Walking a minibinder across a Paenibacillus methyltransferase family protein

The target is a methyltransferase family protein from Paenibacillus.

Target sequence: MIWGWLPDNLFDFVIARLLFLHIHDPLLAAREIYRVLKPGGKLVIIDVDDGIFGVVHPDLDVLPTVLKKVANHMAKKGGNRHIGRSVPRLLSQAGFTQIDMDTVTKHSDIHGIAGFKRQFDSKRFAAFFHSGIITEQEYERMSSASEQLFNDTESYAMMLFVMAYGQKPKFEVTGE

Starting binder, 64 residues: DDDDDDDLVAIALTLTVKNDDGKERTGIIFFPGSFSVRPIKINGQEILVPSDMDLERVLRILLR

Co-folded model of the target and the binder:
Amino acid sequence: MIWGWLPDNLFDFVIARLLFLHIHDPLLAAREIYRVLKPGGKLVIIDVDDGIFGVVHPDLDVLPTVLKKVANHMAKKGGNRHIGRSVPRLLSQAGFTQIDMDTVTKHSDIHGIAGFKRQFDSKRFAAFFHSGIITEQEYERMSSASEQLFNDTESYAMMLFVMAYGQKPKFEVTGE
Amino acid sequence: DDDDDDDLVAIALTLTVKNDDGKERTGIIFFPGSFSVRPIKINGQEILVPSDMDLERVLRILLR
């Protein structure tokens, strides 16, 4: 559906970053990517799994509760913040081979703590509160702890993403 | 600023890169529409990618 206007066998590679967590029918998306890839073409999916979300210092103790509420909200809208664990099977089901998985990190030693502003900005938490996703107390705790994170000279943040690979066969297999 | 999890407008970037043997590969990157970007150089060409994406690592894997 996403690429219904694109021809078959167009690309040598596709990279999908932080896309599959939002997609209602991720298998359909994987099959469309398979279609637009040339034989032998490769797909990399980089996405989230809240089971390995990451770490922050100083500790943001309300974060697990808020993440769960955000994940539940996204699930009602057809999203999945645990999609990372599903990607290898999605690739297999869509016909990819040579499937492998790795992780990638985003951390404050490379990007500075300021590079995490979007994830820990109080404006984001305010939006969650005003949408009814989190409570006022959770919003206030997130905002206070986030402010401390950005003002503490010894702060550290790291997020992990799943990076999964697949290859479209160089010769299509009949009868599949 | 980067995208959040509850507003999805996907952006697609096409790019052509040369791998180590000089062969050109053409691909597409999909990512959320709200993002911070940074320039990187690929084969002497400067492109704008999401600022927290290690595109060089991903391309090394894809182009081997």

Everything said here about structure or binding comes from a prediction model, not from a laboratory experiment.

Round 1. The template is the starting design, and four mutations go in together. p.Asp5Trp and p.Asp6Gln sit in the N-terminal loop, where neither aspartate has a steady target contact. p.Phe31Asp is in strand 2, where Phe31 only grazes the target's Arg17, and p.Arg64Glu is at the C-terminal end, where Arg64 lightly touches the target's Lys42. By the model, the variant is about as likely to bind as the template, which stays. Trp5, Gln6 and Glu64 find no steady partner, while Asp31 forms a salt bridge with Arg17. Opposite charges probably explain that new contact, but it brings no predicted gain overall.

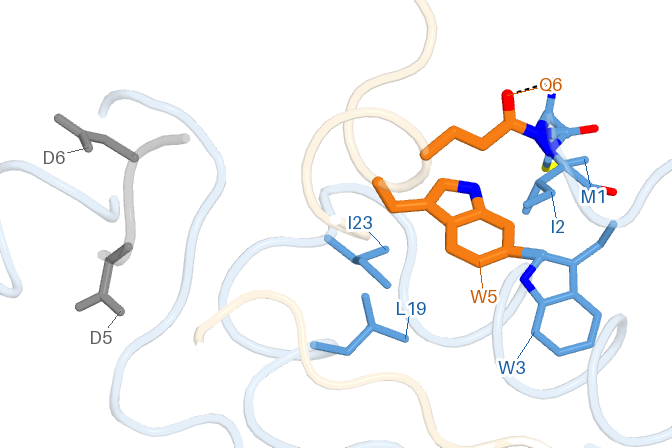
The p.Asp5Trp and p.Asp6Gln mutations near target residues Trp3, Leu19 and Ile23 (blue), with old side chains in gray and new ones in orange. Here and below, any dashes link polar atoms that lie close in one sampled model; some don't hold up in repeat predictions, and the text doesn't count them.

Round 2. Two neighbors in strand 2 change: p.Gly27Ala and p.Ile28Leu. Gly27 makes only light contact with the target's Phe11 and Phe13. Ile28 packs against Phe11 and Val14, and its backbone pairs with Phe13 and Ile15 of a target strand. The variant ranks lower, so the template is unchanged. Ala27 now packs on Phe13, and Leu28 keeps the backbone pairing but trades Val14 for Trp3. Meanwhile the binder's Leu15 and Val17 lose Phe13, and Met53 loses Ile15. That thinner hydrophobic contact around the pair may account for the drop, though the two mutations cannot be separated.

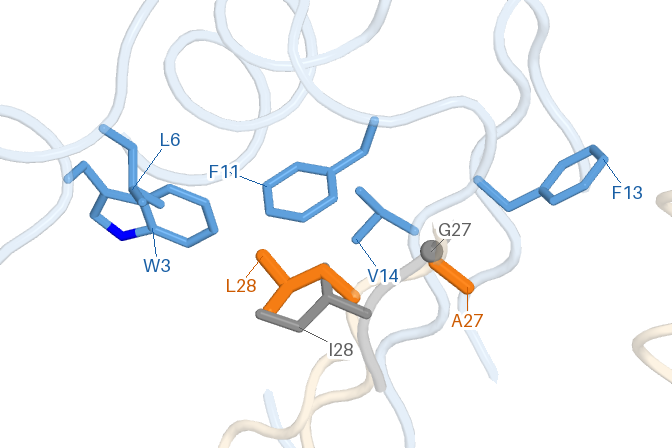
The p.Gly27Ala and p.Ile28Leu mutations beside target residues Trp3, Phe11, Phe13 and Val14.

Round 3. The mutations are p.Glu24Phe in strand 2 and p.Ile61Leu in helix 1. Glu24 brushes the target's Asp12, and Ile61 packs on the target's Tyr165. The model sees no real difference in binding, and the template carries on. Phe24 still only brushes Asp12, and Leu61 still packs on Tyr165. Leucine and isoleucine are similar in size and both hydrophobic, which probably makes the helix swap a quiet one.

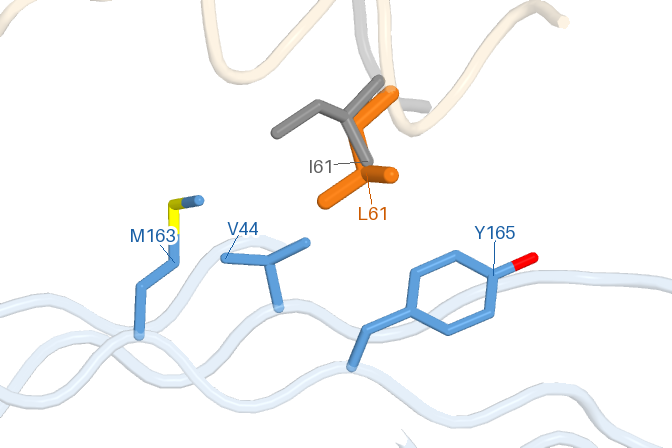
The p.Ile61Leu mutation beside target residues Val44, Met163 and Tyr165.

Round 4. Four mutations arrive at once: p.Asp2Tyr and p.Asp5Tyr in the N-terminal loop, p.Phe30Glu in strand 2, and p.Pro50Phe in strand 4. The two aspartates have no steady contact, and Pro50 lightly touches the target's Arg17. Phe30 is much busier: it packs on Trp3, Val14 and Leu19 while its backbone pairs with Ile15 and Arg17. This variant is far less likely to bind, by the model, and the template stays in place. The prediction offers no placement firm enough to read new contacts from. A charged glutamate is a likely misfit among those hydrophobic target residues, but the other three mutations may share the blame.

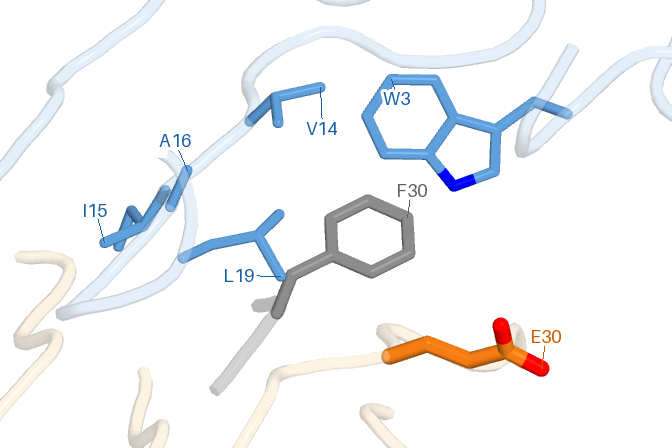
The p.Phe30Glu mutation, with the variant laid onto the template's pose, near target residues Trp3, Val14, Ile15 and Leu19.

Round 5. The set is p.Asp3Pro in the N-terminal loop, p.Ile28Tyr and p.Phe30Leu in strand 2, and p.Ile61Arg in helix 1. Asp3 lightly touches the target's Arg118; Ile28, Phe30 and Ile61 have the contacts already described. The variant ranks level with the template, which is kept. Pro3 packs on Ala127 and Phe128. Tyr28 reaches Trp3, Leu6 and Phe11, and Leu30 keeps Trp3 and Leu19 but gives up Val14; both hold their backbone pairing. Arg61 stays on Tyr165 and adds a salt bridge with Asp100, as its positive charge would allow. Gains and losses may simply cancel.

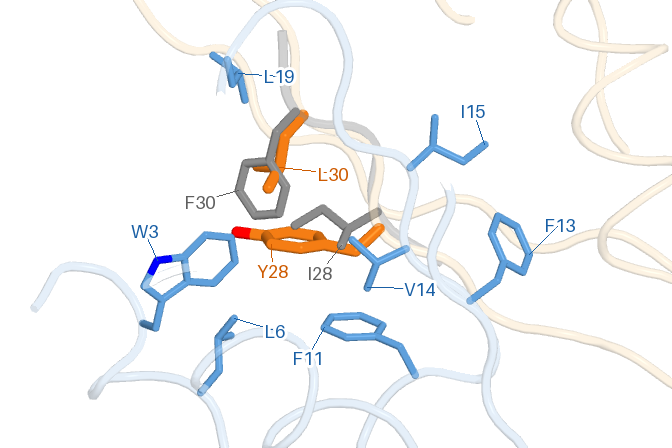
The p.Ile28Tyr and p.Phe30Leu mutations among target residues Trp3, Phe11, Val14 and Leu19.

Round 6. Here p.Asp52Asn falls in the loop before helix 1 and p.Leu62Ala in the helix itself. Asp52 forms salt bridges with the target's Arg17 and Lys106. Leu62 packs on Phe13, Ile15, Lys42 and Val44. The double mutant ranks higher and becomes the new template. On paper it gives contacts away: Asn52, now uncharged, merely grazes Arg17, and Ala62 keeps only Phe13 and Ile15. Nearby, Val58 picks up Ile46 and Leu59 picks up Ile15. The smaller alanine may let the helix neighbors sit closer, but the contacts do not settle which mutation helps.

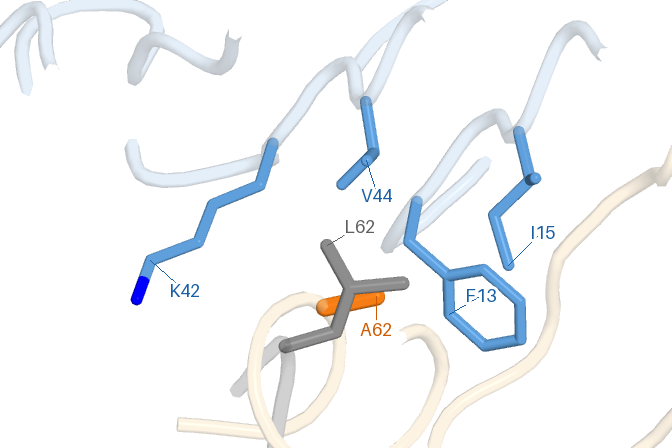
The p.Leu62Ala mutation beside target residues Phe13, Ile15, Lys42 and Val44.

Round 7. On the new template come p.Arg25Lys in strand 2 and p.Met53Leu in the loop before helix 1. Arg25 packs on the target's Asp12 and Phe13 and forms a salt bridge with Asp12. Met53 packs on Arg17. Predicted binding hardly moves, so the template is retained. Lys25 keeps the packing but not the salt bridge, and Leu53 still covers Arg17. Since lysine keeps the positive charge and leucine stays hydrophobic, a near-neutral result is plausible.

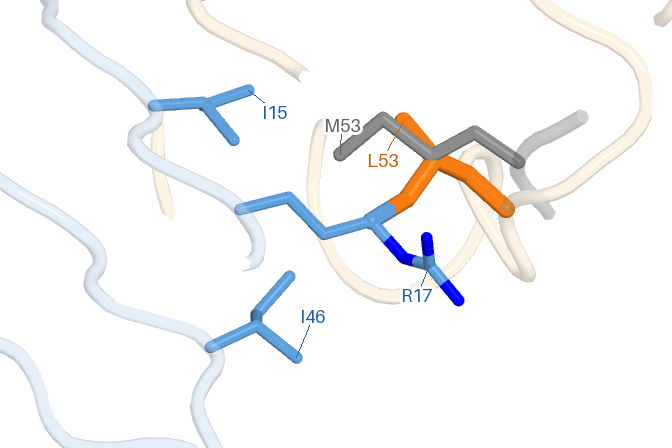
The p.Met53Leu mutation near target residues Ile15, Arg17 and Ile46.

Round 8. The pair is p.Ile29Ala in strand 2 and p.Val58Ile in helix 1. Ile29 packs on the target's Ile15, while Val58 packs on Ile15, Val44 and Ile46. The variant is less likely to bind, by the model, and the template does not change. Ile58 touches the same three residues as before, but Ala29 barely reaches Ile15, and the binder's Ala62 loses that residue too. Alanine is probably too small to cover Ile15 from position 29, although the helix mutation cannot be cleared.

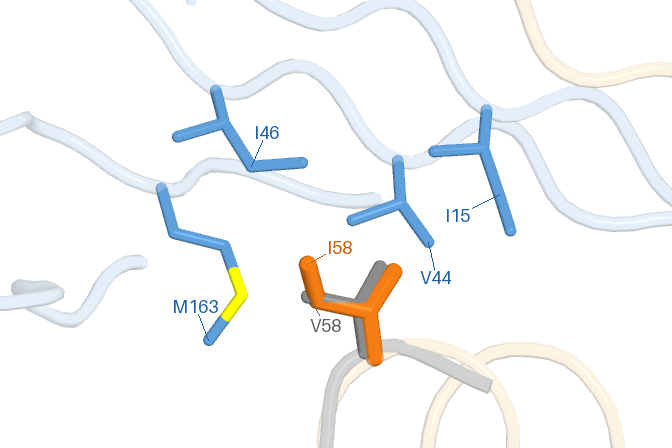
The p.Val58Ile mutation beside target residues Ile15, Val44, Ile46 and Met163.

Round 9. Next are p.Leu15Ile in strand 1 and p.Leu63Tyr near the end of helix 1. Both leucines pack on the target's Phe13. The result ranks lower, and the template holds. Ile15 still packs on Phe13. Tyr63 leaves it, packing on Lys42 instead and hydrogen-bonding through its side chain to the backbone of Asp12. Elsewhere Arg57 loses its salt bridge with Asp102 and its hydrogen bond to the backbone of Thr103. The larger, more polar tyrosine may disturb this end of the helix, but the pair was tested only together.

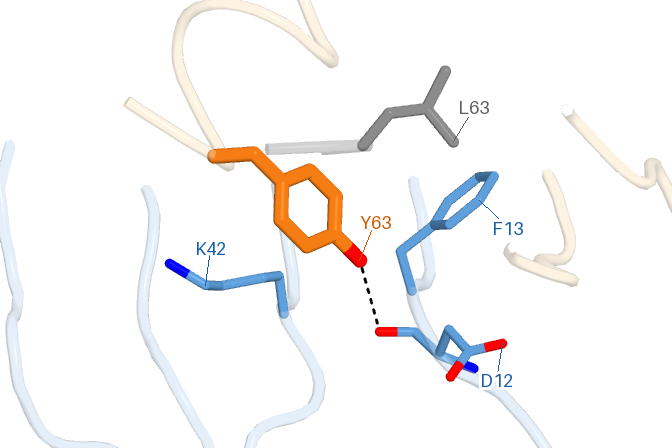
The p.Leu63Tyr mutation, with the old binder laid onto the new pose, near target residues Asp12, Phe13 and Lys42.

Round 10. Four mutations combine: p.Asp5Ile and p.Leu8Pro in the N-terminal loop, p.Ala10Ile in strand 1, and p.Arg25Lys in strand 2. Asp5 lightly touches the target's Met74 and Arg124, Leu8 packs on Leu19 and His22, Ala10 grazes Leu19, and Arg25 holds Asp12 and Phe13. The combination ranks higher, and it is the template from here on. Ile5 makes light contact with His22, Met74 and Arg124, Pro8 keeps His22, and Ile10 now packs on Leu19. Lys25 again loses the salt bridge with Asp12, while Asp3 gains one with Arg81. Larger hydrophobic side chains at 5 and 10 may suit this patch, but no single mutation can claim the gain.

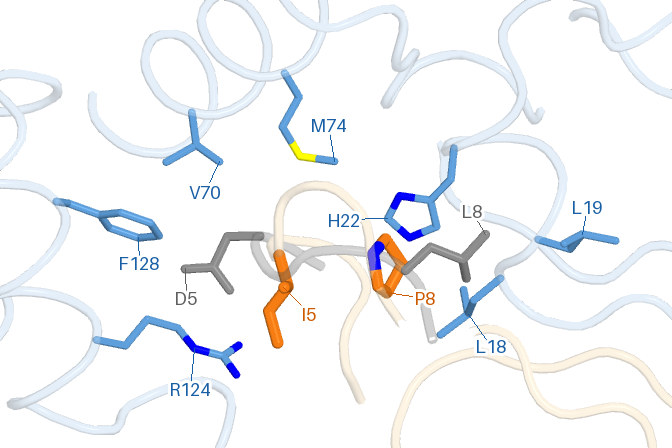
The p.Asp5Ile and p.Leu8Pro mutations among target residues Leu19, His22, Met74 and Phe128.

Round 11. The mutations are p.Asp1Asn at the N-terminus and p.Phe30Leu in strand 2. Asp1 forms salt bridges with the target's Arg17 and Lys106, packs on Leu18 and hydrogen-bonds to Gln119. Phe30 still packs on Trp3, Val14 and Leu19. The model rates the variant about equal, leaving the template as it was. Asn1 only brushes Leu18 and Arg118, while Leu30 drops Val14, adds Met1 and keeps its backbone pairing. Asp3 releases Arg81, but Asp4 takes up a salt bridge with it. Such trading among like-charged neighbors may soften the loss at Asp1.

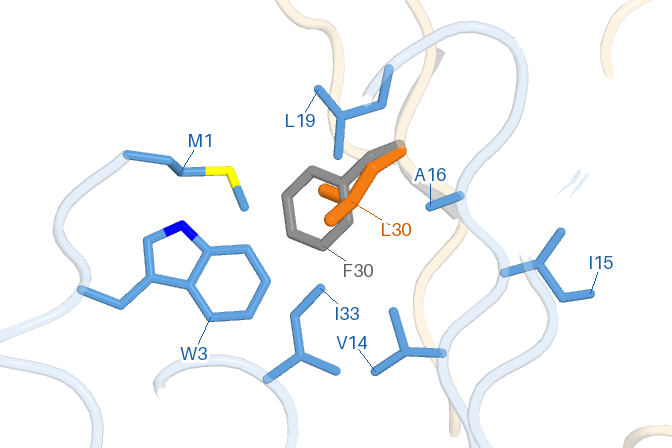
The p.Phe30Leu mutation near target residues Met1, Trp3, Val14 and Leu19.

Round 12. Two arginines become glutamine: p.Arg57Gln in helix 1 and p.Arg64Gln at the C-terminal end. Arg57 forms a salt bridge with the target's Asp102, and its side chain hydrogen-bonds to the backbone of Thr103. Arg64 makes a hydrogen bond to Lys42 through its own backbone. Binding is predicted to be essentially unchanged, and the template remains. Gln57, which has no charge for Asp102, packs on Met163 instead, and Gln64 barely touches Lys42. The contacts alone do not show why losing the salt bridge costs so little.

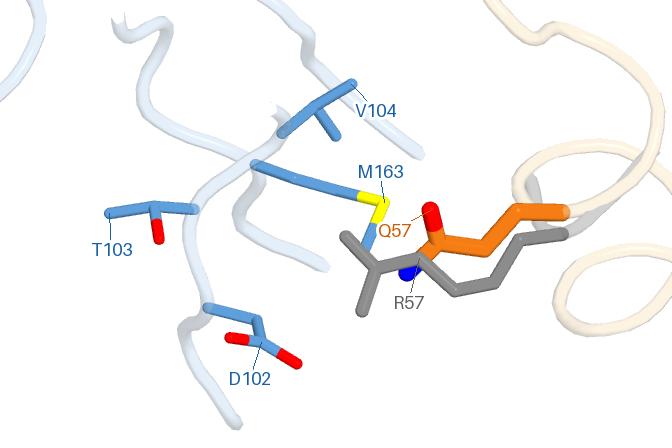
The p.Arg57Gln mutation beside target residues Asp102, Thr103, Val104 and Met163.

Round 13. Strand 2 takes both mutations, p.Ile28Val and p.Phe30Met. Ile28 packs on the target's Phe11 and Val14; Phe30 packs on Trp3, Val14 and Leu19; both pair with the target strand through their backbones. The variant ranks about even, so the template goes forward untouched. Val28 keeps Phe11, Met30 keeps Trp3 and Leu19 and adds Met1, and both lose Val14. The backbone pairing survives in full. Because every side chain here stays hydrophobic, the tolerance is reasonable.

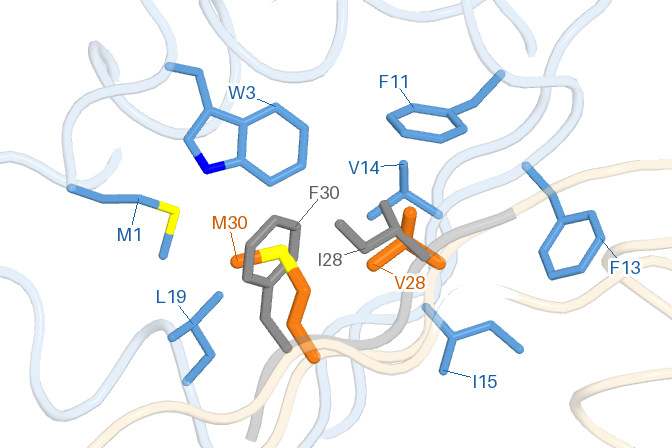
The p.Ile28Val and p.Phe30Met mutations among target residues Met1, Trp3, Phe11 and Val14.

Round 14. This set holds p.Gly27Phe and p.Pro32Trp in strand 2, with p.Val58Ile and p.Ala62Tyr in helix 1. Gly27 lightly touches the target's Phe11 and Phe13, Pro32 packs on Leu18, Val58 on Ile15, Val44 and Ile46, and Ala62 on Phe13 and Ile15. The variant ranks far lower, and the template is kept. New contacts are plentiful: Phe27 packs on Phe13 and Ile15, Trp32 on His22, Ile58 adds Met163, and Tyr62 reaches Lys42, Val44 and Tyr165. Yet the whole binder shifts on the target. Three bulky aromatic residues are probably more than this tight surface can absorb, though their shares are unknown.

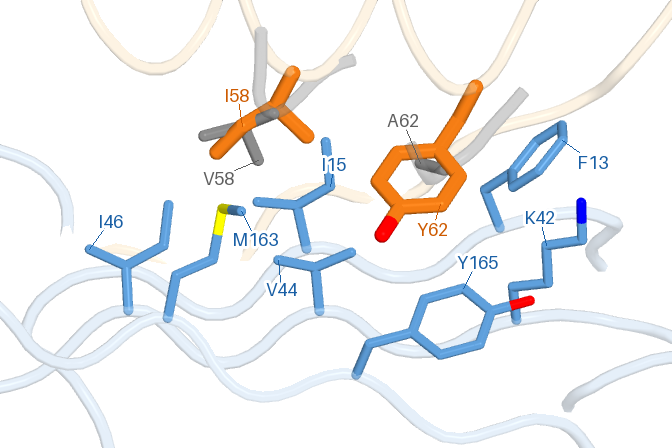
The p.Val58Ile and p.Ala62Tyr mutations near target residues Phe13, Ile15, Val44 and Tyr165.

Round 15. In strand 2, p.Ile28Pro and p.Pro32Ile are made together. Ile28 has its usual packing and backbone pairing with the target's Phe13 and Ile15, and Pro32 packs on Leu18. The model makes this variant far less likely to bind, and the template stands. The binder shifts again: Pro28 keeps Phe11, but its backbone now pairs with Asp12, while Ile32 packs on Ile2, Trp3, Ala16 and Leu19 and takes over pairing with Ile15 and Arg17. A rigid proline is probably a poor guest in a paired strand, but p.Pro32Ile may contribute as well.

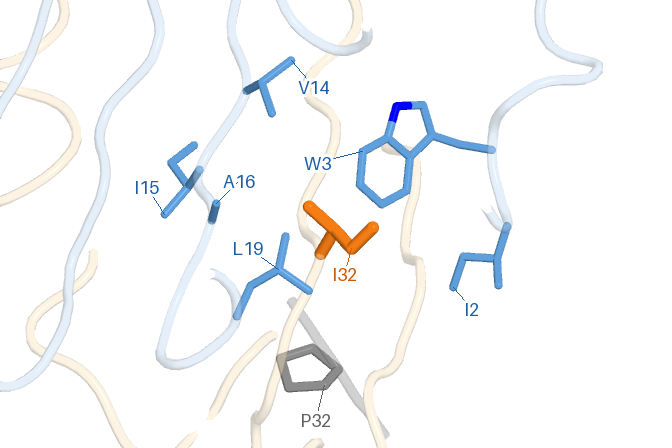
The p.Pro32Ile mutation, with the old binder laid onto the new pose, near target residues Ile2, Trp3, Ala16 and Leu19.

Round 16. The mutations are p.Phe31Tyr in strand 2 and p.Met53Leu in the loop before helix 1. Phe31 grazes the target's Arg17, and Met53 packs on the same residue. The double mutant ranks higher and takes over as the template. Tyr31 and Leu53 touch Arg17 much as their predecessors did. The larger change is in the N-terminal tail, where Asp2 gains salt bridges with Arg17 and Lys106 while Asp1 loses Lys106. The contacts at the mutated positions do not explain the improvement.

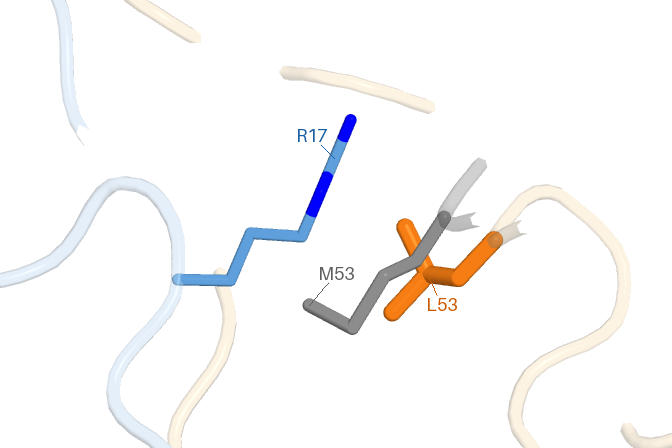
The p.Met53Leu mutation beside target residue Arg17.

Round 17. One mutation is in the N-terminal loop, p.Asp2Glu, and one in strand 1, p.Leu15Ser. Asp2 now bridges to the target's Arg17 and Lys106 and packs on Leu18; Leu15 packs on Phe13. Predicted binding falls sharply, and the template is retained. No trustworthy placement emerges, so there are no new contacts to compare. Small, polar serine is a poor match for hydrophobic Phe13, which may be part of the story; p.Asp2Glu keeps the charge but adds length, and its share is unknown.

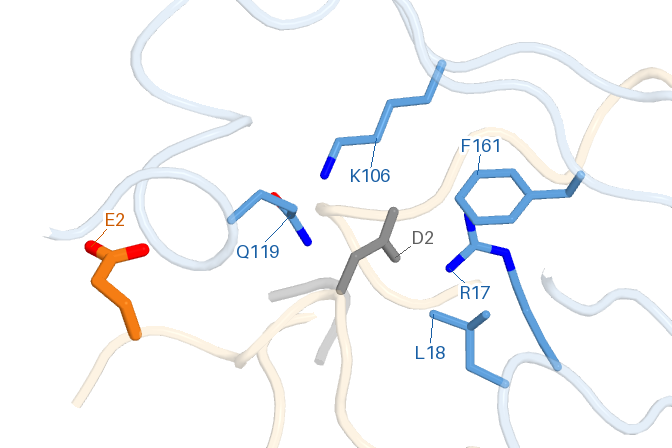
The p.Asp2Glu mutation, with the variant laid onto the template's pose, near target residues Arg17, Leu18 and Lys106.

Round 18. Four mutations come together: p.Leu15Ile in strand 1, p.Phe35Ser in a loop, p.Arg38Lys in strand 3, and p.Ser51Val in the loop before helix 1. Leu15 packs on the target's Phe13; the other three residues have no steady target contact. The variant is more likely to bind, by the model, and it replaces the template. Ile15 keeps Phe13, Ser35 brushes Arg118, and Lys38 and Val51 still touch nothing steadily. In the tail, Asp2 gives up its salt bridges and hydrogen-bonds to Arg81 through its backbone, while Asp3 packs on Arg118. The contacts give no clear reason for the gain.

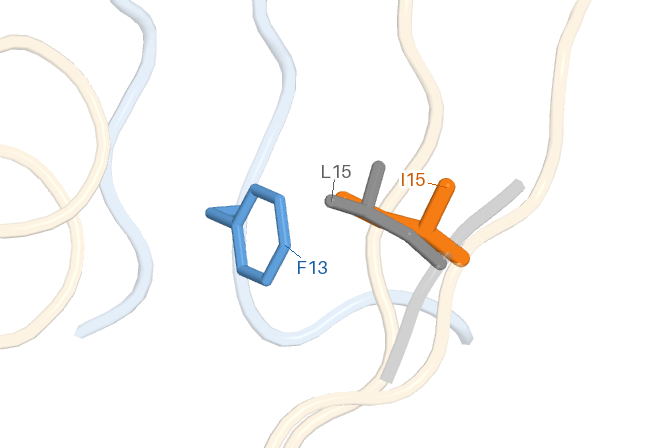
The p.Leu15Ile mutation beside target residue Phe13.

The round 18 design is the best overall, and it ranks far higher than the starting design.

Final binder: DDDDIDDPVIIALTITVKNDDGKEKTGIIFYPGSSSVKPIKINGQEILVPVNLDLERVLRIALR

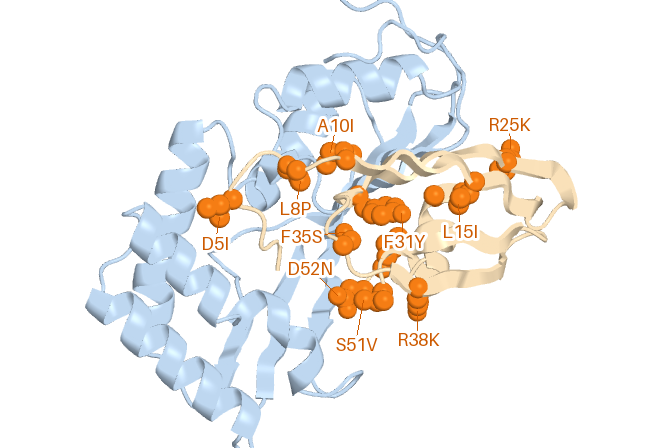
The whole final complex, with the target in pale blue, the binder in pale orange and the side chains that differ from the start as orange spheres.

What this target wants from a binder

The predictions favor a hydrophobic strand 2 that pairs with the target's Phe13, Ile15 and Arg17. Position 30 tolerates phenylalanine, leucine or methionine; the one variant with glutamate there fares far worse, in mixed company. Position 28 accepts isoleucine, valine or tyrosine, while leucine and proline appear only in losing combinations. Isoleucine at 29 looks worth keeping, and glycine at 27 and proline at 32 are best left alone, since every change tried there belongs to a variant that ranks lower.

Position 15 should stay hydrophobic to cover Phe13; isoleucine appears in both a losing and a winning set, so it is at least compatible. On helix 1, small alanine at 62 belongs to the improved design and bulky tyrosine to a poor one. Leucine at 63 looks safer than tyrosine. Position 61 is forgiving, and Arg57, despite its salt bridge with Asp102, can become glutamine at little predicted cost.

Near the target's His22, Met74 and Phe128, isoleucine at 5 and proline at 8 sit in the improved designs, as does isoleucine at 10, against Leu19. The acidic tail faces the basic residues Arg81, Arg118, Arg124 and Lys77, and its partners change from round to round, so negative charge seems to matter more than any one pairing. What the predictions advise against is charge or strong polarity in the hydrophobic core, proline within the paired strand, and several large aromatics added at once.